# Shaping a nanobody against a Nocardia DUF1876 protein

The surface this nanobody covers on its target, a DUF1876 domain-containing protein from Nocardia, consists of beta strands and adjoining loops. It mixes hydrophobic side chains with threonines, histidines and exposed backbone. Every structure and outcome here reflects a computer model's picture of the interface rather than a laboratory measurement.

Target sequence: MSSLTFWAEPAVLSTSDATITVGAGEVDGGRHDGAERVALVVHTRSASGDITHGSAHLTAAQVTDLIVALTDARDALETDISGIGGAR

Starting nanobody: QLQLVESGGGLVQAGGSLRLSCTASGFTYLMGWFRQGPGKEREFVASIYVPVGDTYYADSVKGRFTISRDNAKNTLYLQMNSLKSEDTAVYYCAASRTVTSFPGSSEDDYKYWGKGTRVTVSS

The predicted pose of the binder on its target:
């Protein structure tokens, strides 16, 4: 399993259940050694307090795809932004 | 280049307490404390995973030492209580900017090192 070294301070987003860390950097080791990627790291905390994490190293194209997916998901949550007070 | 500067070392009697500080010149992802006693190899003491704040301790210090961090000041702390003569060592602050598996207890997990601060525990 390869790791990634961040070039700059990564962004950190905390939710009630998880912490998400996002940043660009260089892959260390493995078949993609030296590749430039974005790391998406999700840390979750169980009810017992144990923390686990998963990470993915995304190419710029994959980041673009994720942005589209996230936008679509956000829009699905908001039933009608233009109709303030509307039902979902 | 990330720089780490330790402070707070000194002479303390057994059973006493001491608080070490380490100020980082930029962002960190994993930070830790290591120590090297007279005639011994450098050993892991404690680590903190900066994004989440999770901590890990060597068995020899668990329950007596507390690692913590002030994110606004980029400053790492080590509160050392119930000190023993075997805690006498030069204490080193270490840091990494690499996503790796926690707990970060190996020297190889850290690229950046301070010059160390001396702690002497007398009876």

Numbering is sequential along each chain, with no antibody scheme. At the start, the binder's Phe27, Tyr29 and Val99 gather around target Phe6, while its Arg97 and Val99 pair backbone to backbone with target Phe6 and Leu4. Binder Asp54 forms a salt bridge with target Arg45.

## Candidate 1

The outcome of tyrosine in place of Pro51 is a predicted gain in binding. Proline only grazes the target's Val12, Thr19 and Thr21, whereas tyrosine rests against its Pro10 and Val12, probably because the larger ring can reach this nonpolar patch. Binder Phe102 also gains contact with target His43 and Ile51. The mutation is carried forward.

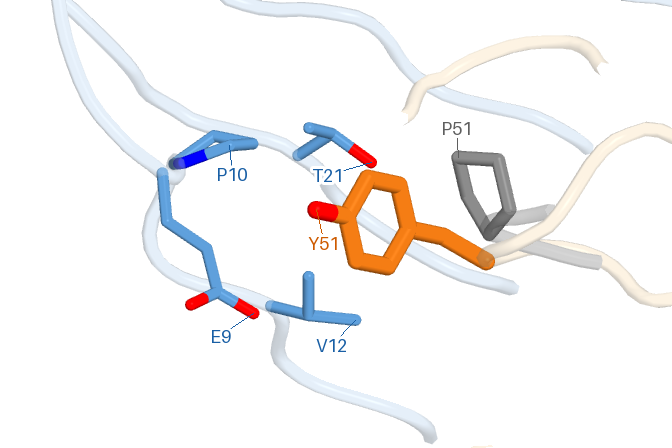
Tyrosine (new, orange) in place of Pro51 (old, gray), with target Glu9, Pro10, Val12 and Thr21 in blue. Here and below, any dashes link polar atoms that lie close in one sampled model; the description keeps to bonds found in a majority of the models.

## Candidate 2

The variant with phenylalanine in place of Tyr29 is expected to bind much less avidly than the best design so far. Both rings lie against target Phe6, so the contacts do not explain the drop, though the hydroxyl group is the only chemical difference. Tyr29 stays.

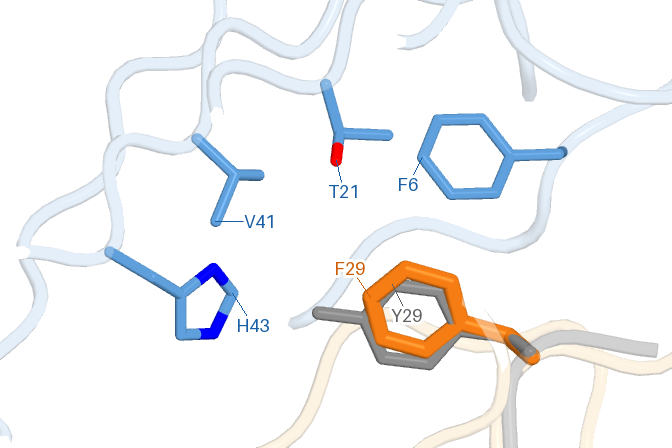
Phenylalanine in place of Tyr29, with target Phe6, Thr21, Val41 and His43.

## Candidate 3

Isoleucine in place of Arg97, versus the best design so far: the variant is predicted to bind far more weakly. The backbone hydrogen bond to target Phe6 survives, but isoleucine now leans on target Thr5, and binder Thr98 loses its own packing there. The branched side chain may be crowding its neighbor.

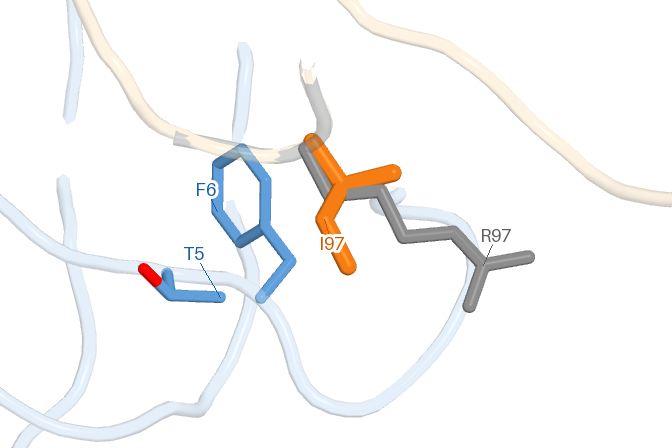
Isoleucine in place of Arg97, with target Thr5 and Phe6.

## Candidate 4

With tyrosine in place of Phe27, the modelled nanobody seems to bind far less strongly than the best design so far. Phenylalanine lies along the target from Phe6 to Pro10, and this spot may not accommodate an added hydroxyl. The variant cannot be placed reliably, so that remains a guess.

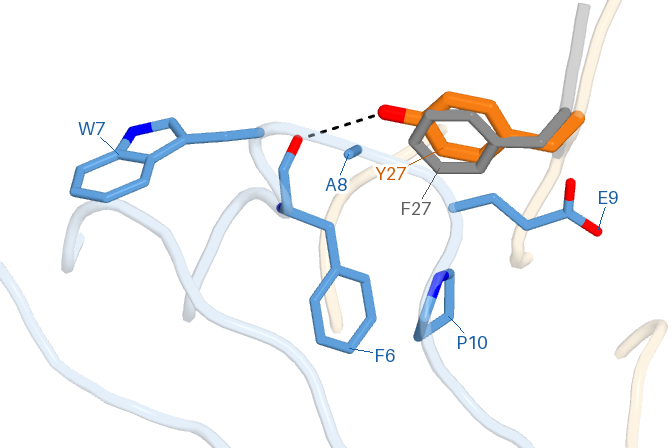
Tyrosine in place of Phe27, with target Phe6 through Pro10.

## Candidate 5

With proline in place of Tyr51, lysine in place of Arg97 and aspartate in place of Ser101, the complex is predicted to form much less readily. No dependable pose emerges. Giving up tyrosine's contacts with target Pro10 and Val12 plausibly contributes, but the three effects cannot be separated.

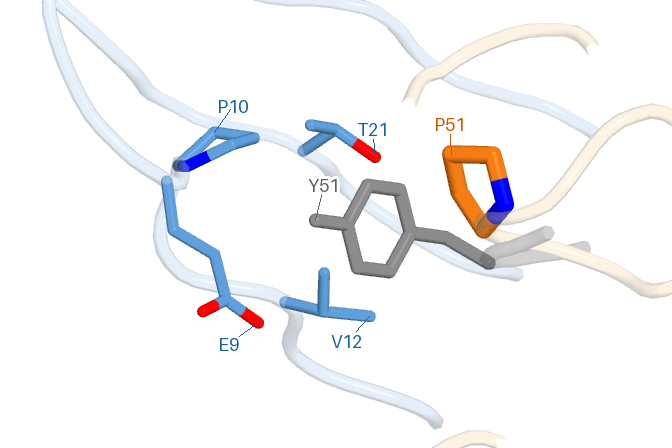
Proline in place of Tyr51, with target Glu9, Pro10, Val12 and Thr21.

## Candidate 6

The outcome of glutamate in place of Phe27 is a large predicted loss of binding. The variant's position on the target is uncertain, but a carboxylate seems a poor substitute for a ring that touches the target's nonpolar Phe6 and Pro10 and its acidic Glu9.

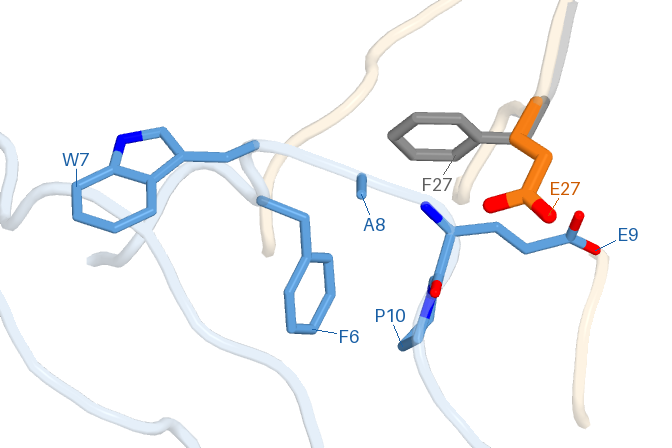
Glutamate in place of Phe27, laid onto the earlier design's pose, with target Phe6 through Pro10.

## Candidate 7

The variant with alanine in place of Thr98, aspartate in place of Val99 and tyrosine in place of Phe102 is expected to bind more avidly than the best design so far.

Alanine gives up a hydrogen bond to target Thr5 but still touches it. Aspartate keeps valine's backbone pairing and packing, and adds hydrogen bonds to the target's His57 and Leu4 backbone. Tyrosine hydrogen-bonds to target His43 and extends onto target Thr52 and His53. Elsewhere, binder Tyr29 now meets target Thr21, and binder Tyr51 hydrogen-bonds to target Glu9.

Supplying partners for the target's polar groups probably helps, though no single mutation can take the credit. All three are carried forward.

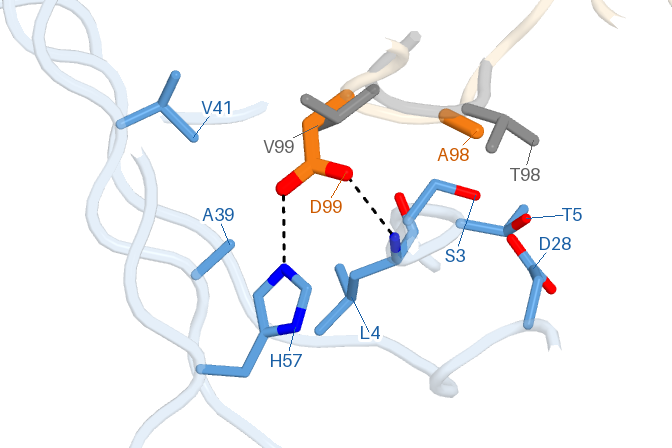
Aspartate in place of Val99 and alanine in place of Thr98, with target Leu4, Thr5, Val41 and His57.

## Candidate 8

Isoleucine in place of Phe27, valine in place of Tyr51 and leucine in place of Asp99, versus the best design so far: predicted binding is far weaker. There is no trustworthy pose to inspect. However, two aromatic rings are gone, and aliphatic side chains cannot supply the hydrogen bonds to target Glu9 and His57.

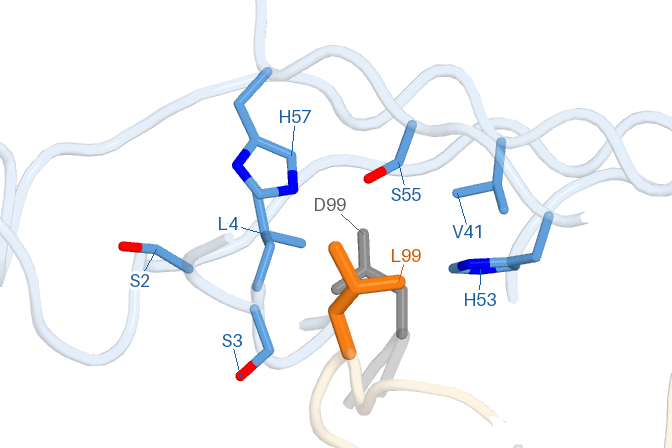
Leucine in place of Asp99, laid onto the earlier design's pose, with target Leu4, Val41 and His57.

## Candidate 9

With proline in place of Tyr29, tyrosine in place of Asp99 and aspartate in place of Ser101, the modelled nanobody seems to bind less strongly. In the best design so far, Tyr29 hydrogen-bonds to target Thr21 and His43; proline retains only the contact with target Phe6. Tyr99 touches the target's Val41 and His43 but loses the bonds to its Leu4 and His57, while Asp101 meets target Met1. The missing hydrogen bonds are a plausible cause.

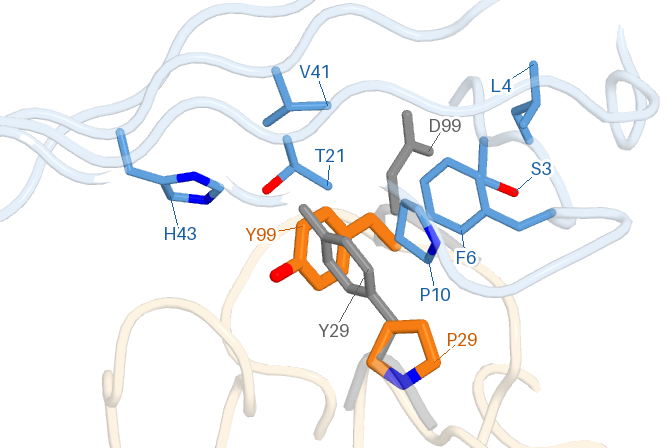
Tyrosine in place of Asp99 and proline in place of Tyr29, with target Leu4, Phe6, Thr21 and His43.

## Candidate 10

With isoleucine in place of Tyr51, serine in place of Arg97 and glycine in place of Tyr102, the complex is predicted to form less readily. Isoleucine reaches the target's Val12 but not its Glu9 or Pro10, and glycine makes no lasting contact. Serine preserves the backbone bond to target Phe6. Removing two rings probably costs more than a new hydrogen bond from binder Asp99 to target Ser55 returns.

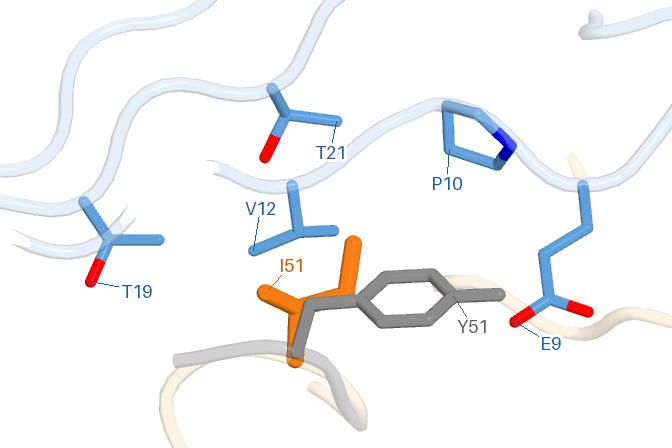
Isoleucine in place of Tyr51, with target Glu9, Pro10 and Val12.

## Candidate 11

The outcome of arginine in place of Tyr29, threonine in place of Tyr51 and arginine in place of Ser101 is a predicted loss of binding. Arg29 lies against the target's Phe6 and Pro10 without bonding to its Thr21 or His43, and Thr51 touches only target Val12. Arg101 gains a hydrogen bond to target Ser55, and binder Lys111 a salt bridge with target Asp28, but these apparently cannot make up for two tyrosines.

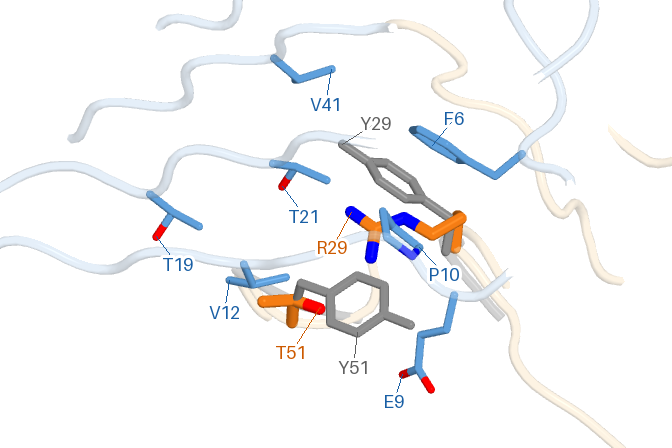
Arginine in place of Tyr29 and threonine in place of Tyr51, with target Phe6, Glu9, Pro10 and Val12.

## Candidate 12

The variant with phenylalanine in place of Tyr29, glutamate in place of Asp99 and aspartate in place of Ser101 is expected to bind less avidly than the best design so far. Glu99 keeps aspartate's hydrogen bonds and adds one to target Ser55, though it leaves target Phe6. Asp101 bonds to target His53. Phe29 cannot bond to target Thr21 or His43, and its showing in candidate 2 makes it the leading suspect.

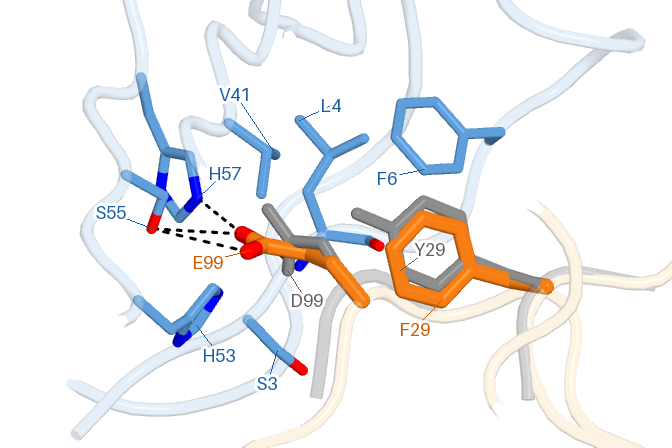
Glutamate in place of Asp99 and phenylalanine in place of Tyr29, with target Leu4, Phe6, Ser55 and His57.

## Candidate 13

Aspartate in place of Ser101, versus the best design so far: the variant is predicted to bind more tightly. Both side chains merely brush target His53, so the contacts offer no explanation, although a negative charge might suit the nearby histidine. The mutation is carried forward. Its presence in three losing candidates shows how companion mutations can hide a useful change.

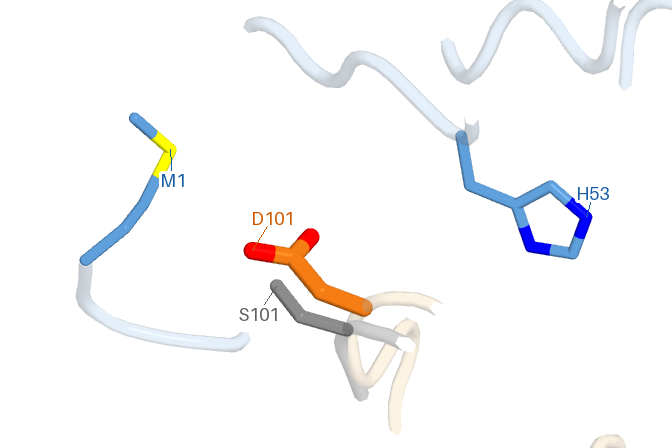
Aspartate in place of Ser101, with target Met1 and His53.

## Candidate 14

With methionine in place of both Tyr29 and Tyr102, and tyrosine in place of Arg97, the modelled nanobody seems to bind far less strongly. Met102 covers target Ile51 and His53, just as Tyr102 does in the best design so far. Met29 stays on the target's Phe6 and Pro10 but forfeits the bonds to its Thr21 and His43. Tyr97 keeps the backbone pairing and leans on target Thr5, as isoleucine does in candidate 3. Either of these last two changes could contribute.

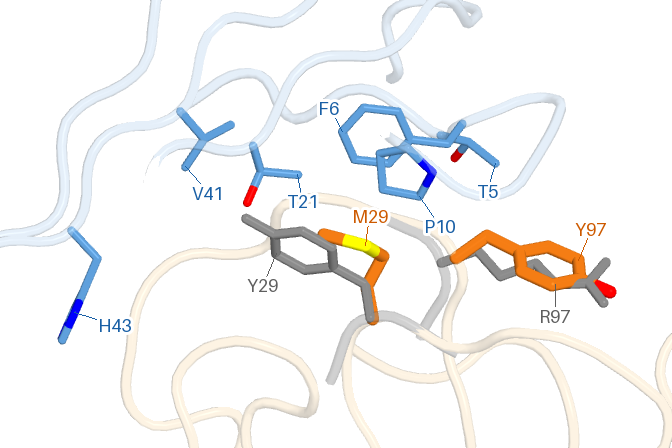
Methionine in place of Tyr29 and tyrosine in place of Arg97, with target Thr5, Phe6, Thr21 and His43.

## Candidate 15

With serine in place of Tyr29, leucine in place of Tyr49 and tyrosine in place of Asp99, the complex is predicted to form much less readily. Serine scarcely reaches target Phe6, leucine loses Tyr49's contact with target His53, and binder Tyr102 leaves target Ile51 and His53. Tyr99 packs broadly and bonds to target Ser55 and His57, yet this apparently cannot offset the losses.

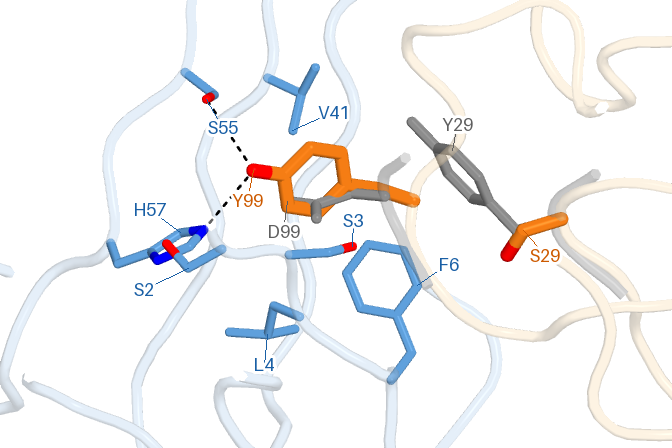
Tyrosine in place of Asp99 and serine in place of Tyr29, with target Leu4, Phe6, Ser55 and His57.

## Candidate 16

The outcome of phenylalanine in place of Tyr29, serine in place of Ala98 and tyrosine in place of Asp99 is a large predicted loss of binding. Serine settles against target Thr5, and Tyr99 again packs broadly, but the backbone pairing with target Leu4 disappears. Phe29 again lacks the bonds to target Thr21 and His43. Particular hydrogen bonds may matter more here than added bulk.

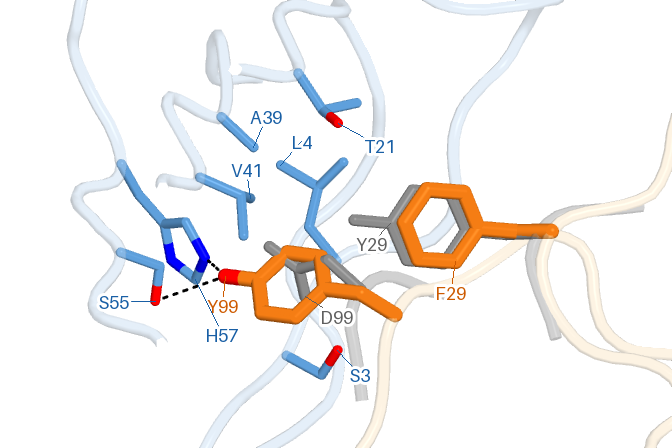
Tyrosine in place of Asp99 and phenylalanine in place of Tyr29, with target Leu4, Thr21, Ser55 and His57.

## Candidate 17

The variant with leucine in place of Phe27 is expected to bind less avidly than the best design so far. Leucine still touches the target's Phe6, Ala8 and Glu9 but misses its Trp7, and binder Tyr51 loses its hydrogen bond to target Glu9. A smaller hydrophobic side chain seems to do only part of the ring's job.

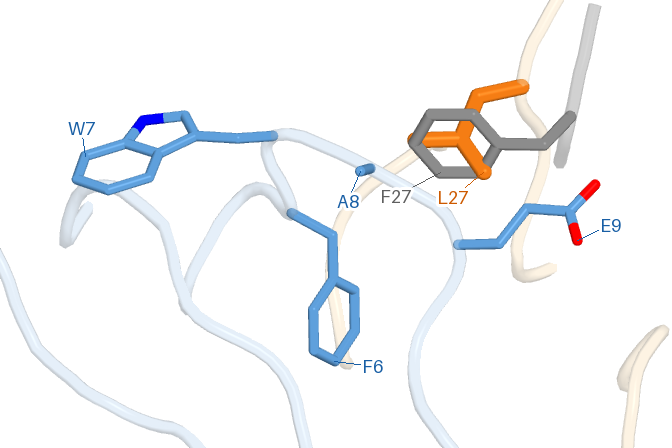
Leucine in place of Phe27, with target Phe6 through Glu9.

## Candidate 18

Isoleucine in place of Tyr49, versus the best design so far: the variant is predicted to bind more weakly. Tyrosine rests on target His53, whereas isoleucine only skims target His43. Binder Tyr29 also loses its bond to that His43, and binder Tyr102 leaves target Ile51 and His53, as in candidate 15. Tyr49 may therefore help position other binder rings.

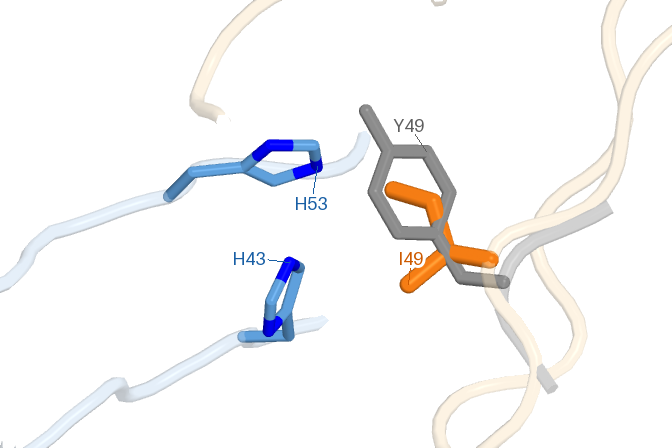
Isoleucine in place of Tyr49, with target His43 and His53.

## What this target wants from a binder

The best design overall is candidate 13: QLQLVESGGGLVQAGGSLRLSCTASGFTYLMGWFRQGPGKEREFVASIYVYVGDTYYADSVKGRFTISRDNAKNTLYLQMNSLKSEDTAVYYCAASRADTDYPGSSEDDYKYWGKGTRVTVSS

It carries Tyr51, Ala98, Asp99, Asp101 and Tyr102. It is predicted to bind far better than the starting nanobody, with moderate confidence in the modelled interface.

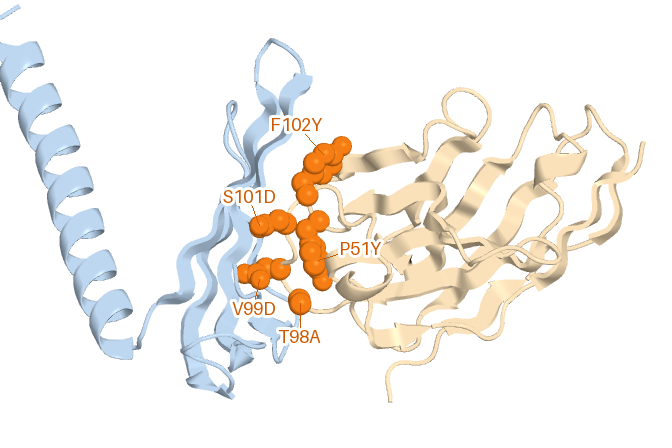
The final complex, with the target pale blue, the binder pale orange and side chains that differ from the start as orange spheres.

The predictions favor an aromatic binding face: phenylalanine at binder position 27 along target Phe6 to Glu9, tyrosine at 29 bonding to target Thr21 and His43, tyrosine at 51 over target Glu9, Pro10 and Val12, and tyrosines at 49 and 102 against target His53.

They also favor aspartate at binder positions 99 and 101, with Arg97 and Asp99 paired to the target's backbone. Support for Ala98, Asp99 and Tyr102 comes only from combined mutations. Binder Asp54 retains its salt bridge with target Arg45, but is never varied.

The predictions disfavor shrinking the binder's rings, removing the hydroxyl at 29, adding a hydroxyl or negative charge at 27, and putting isoleucine at 97. New contacts elsewhere are not predicted to repay the loss of Tyr29.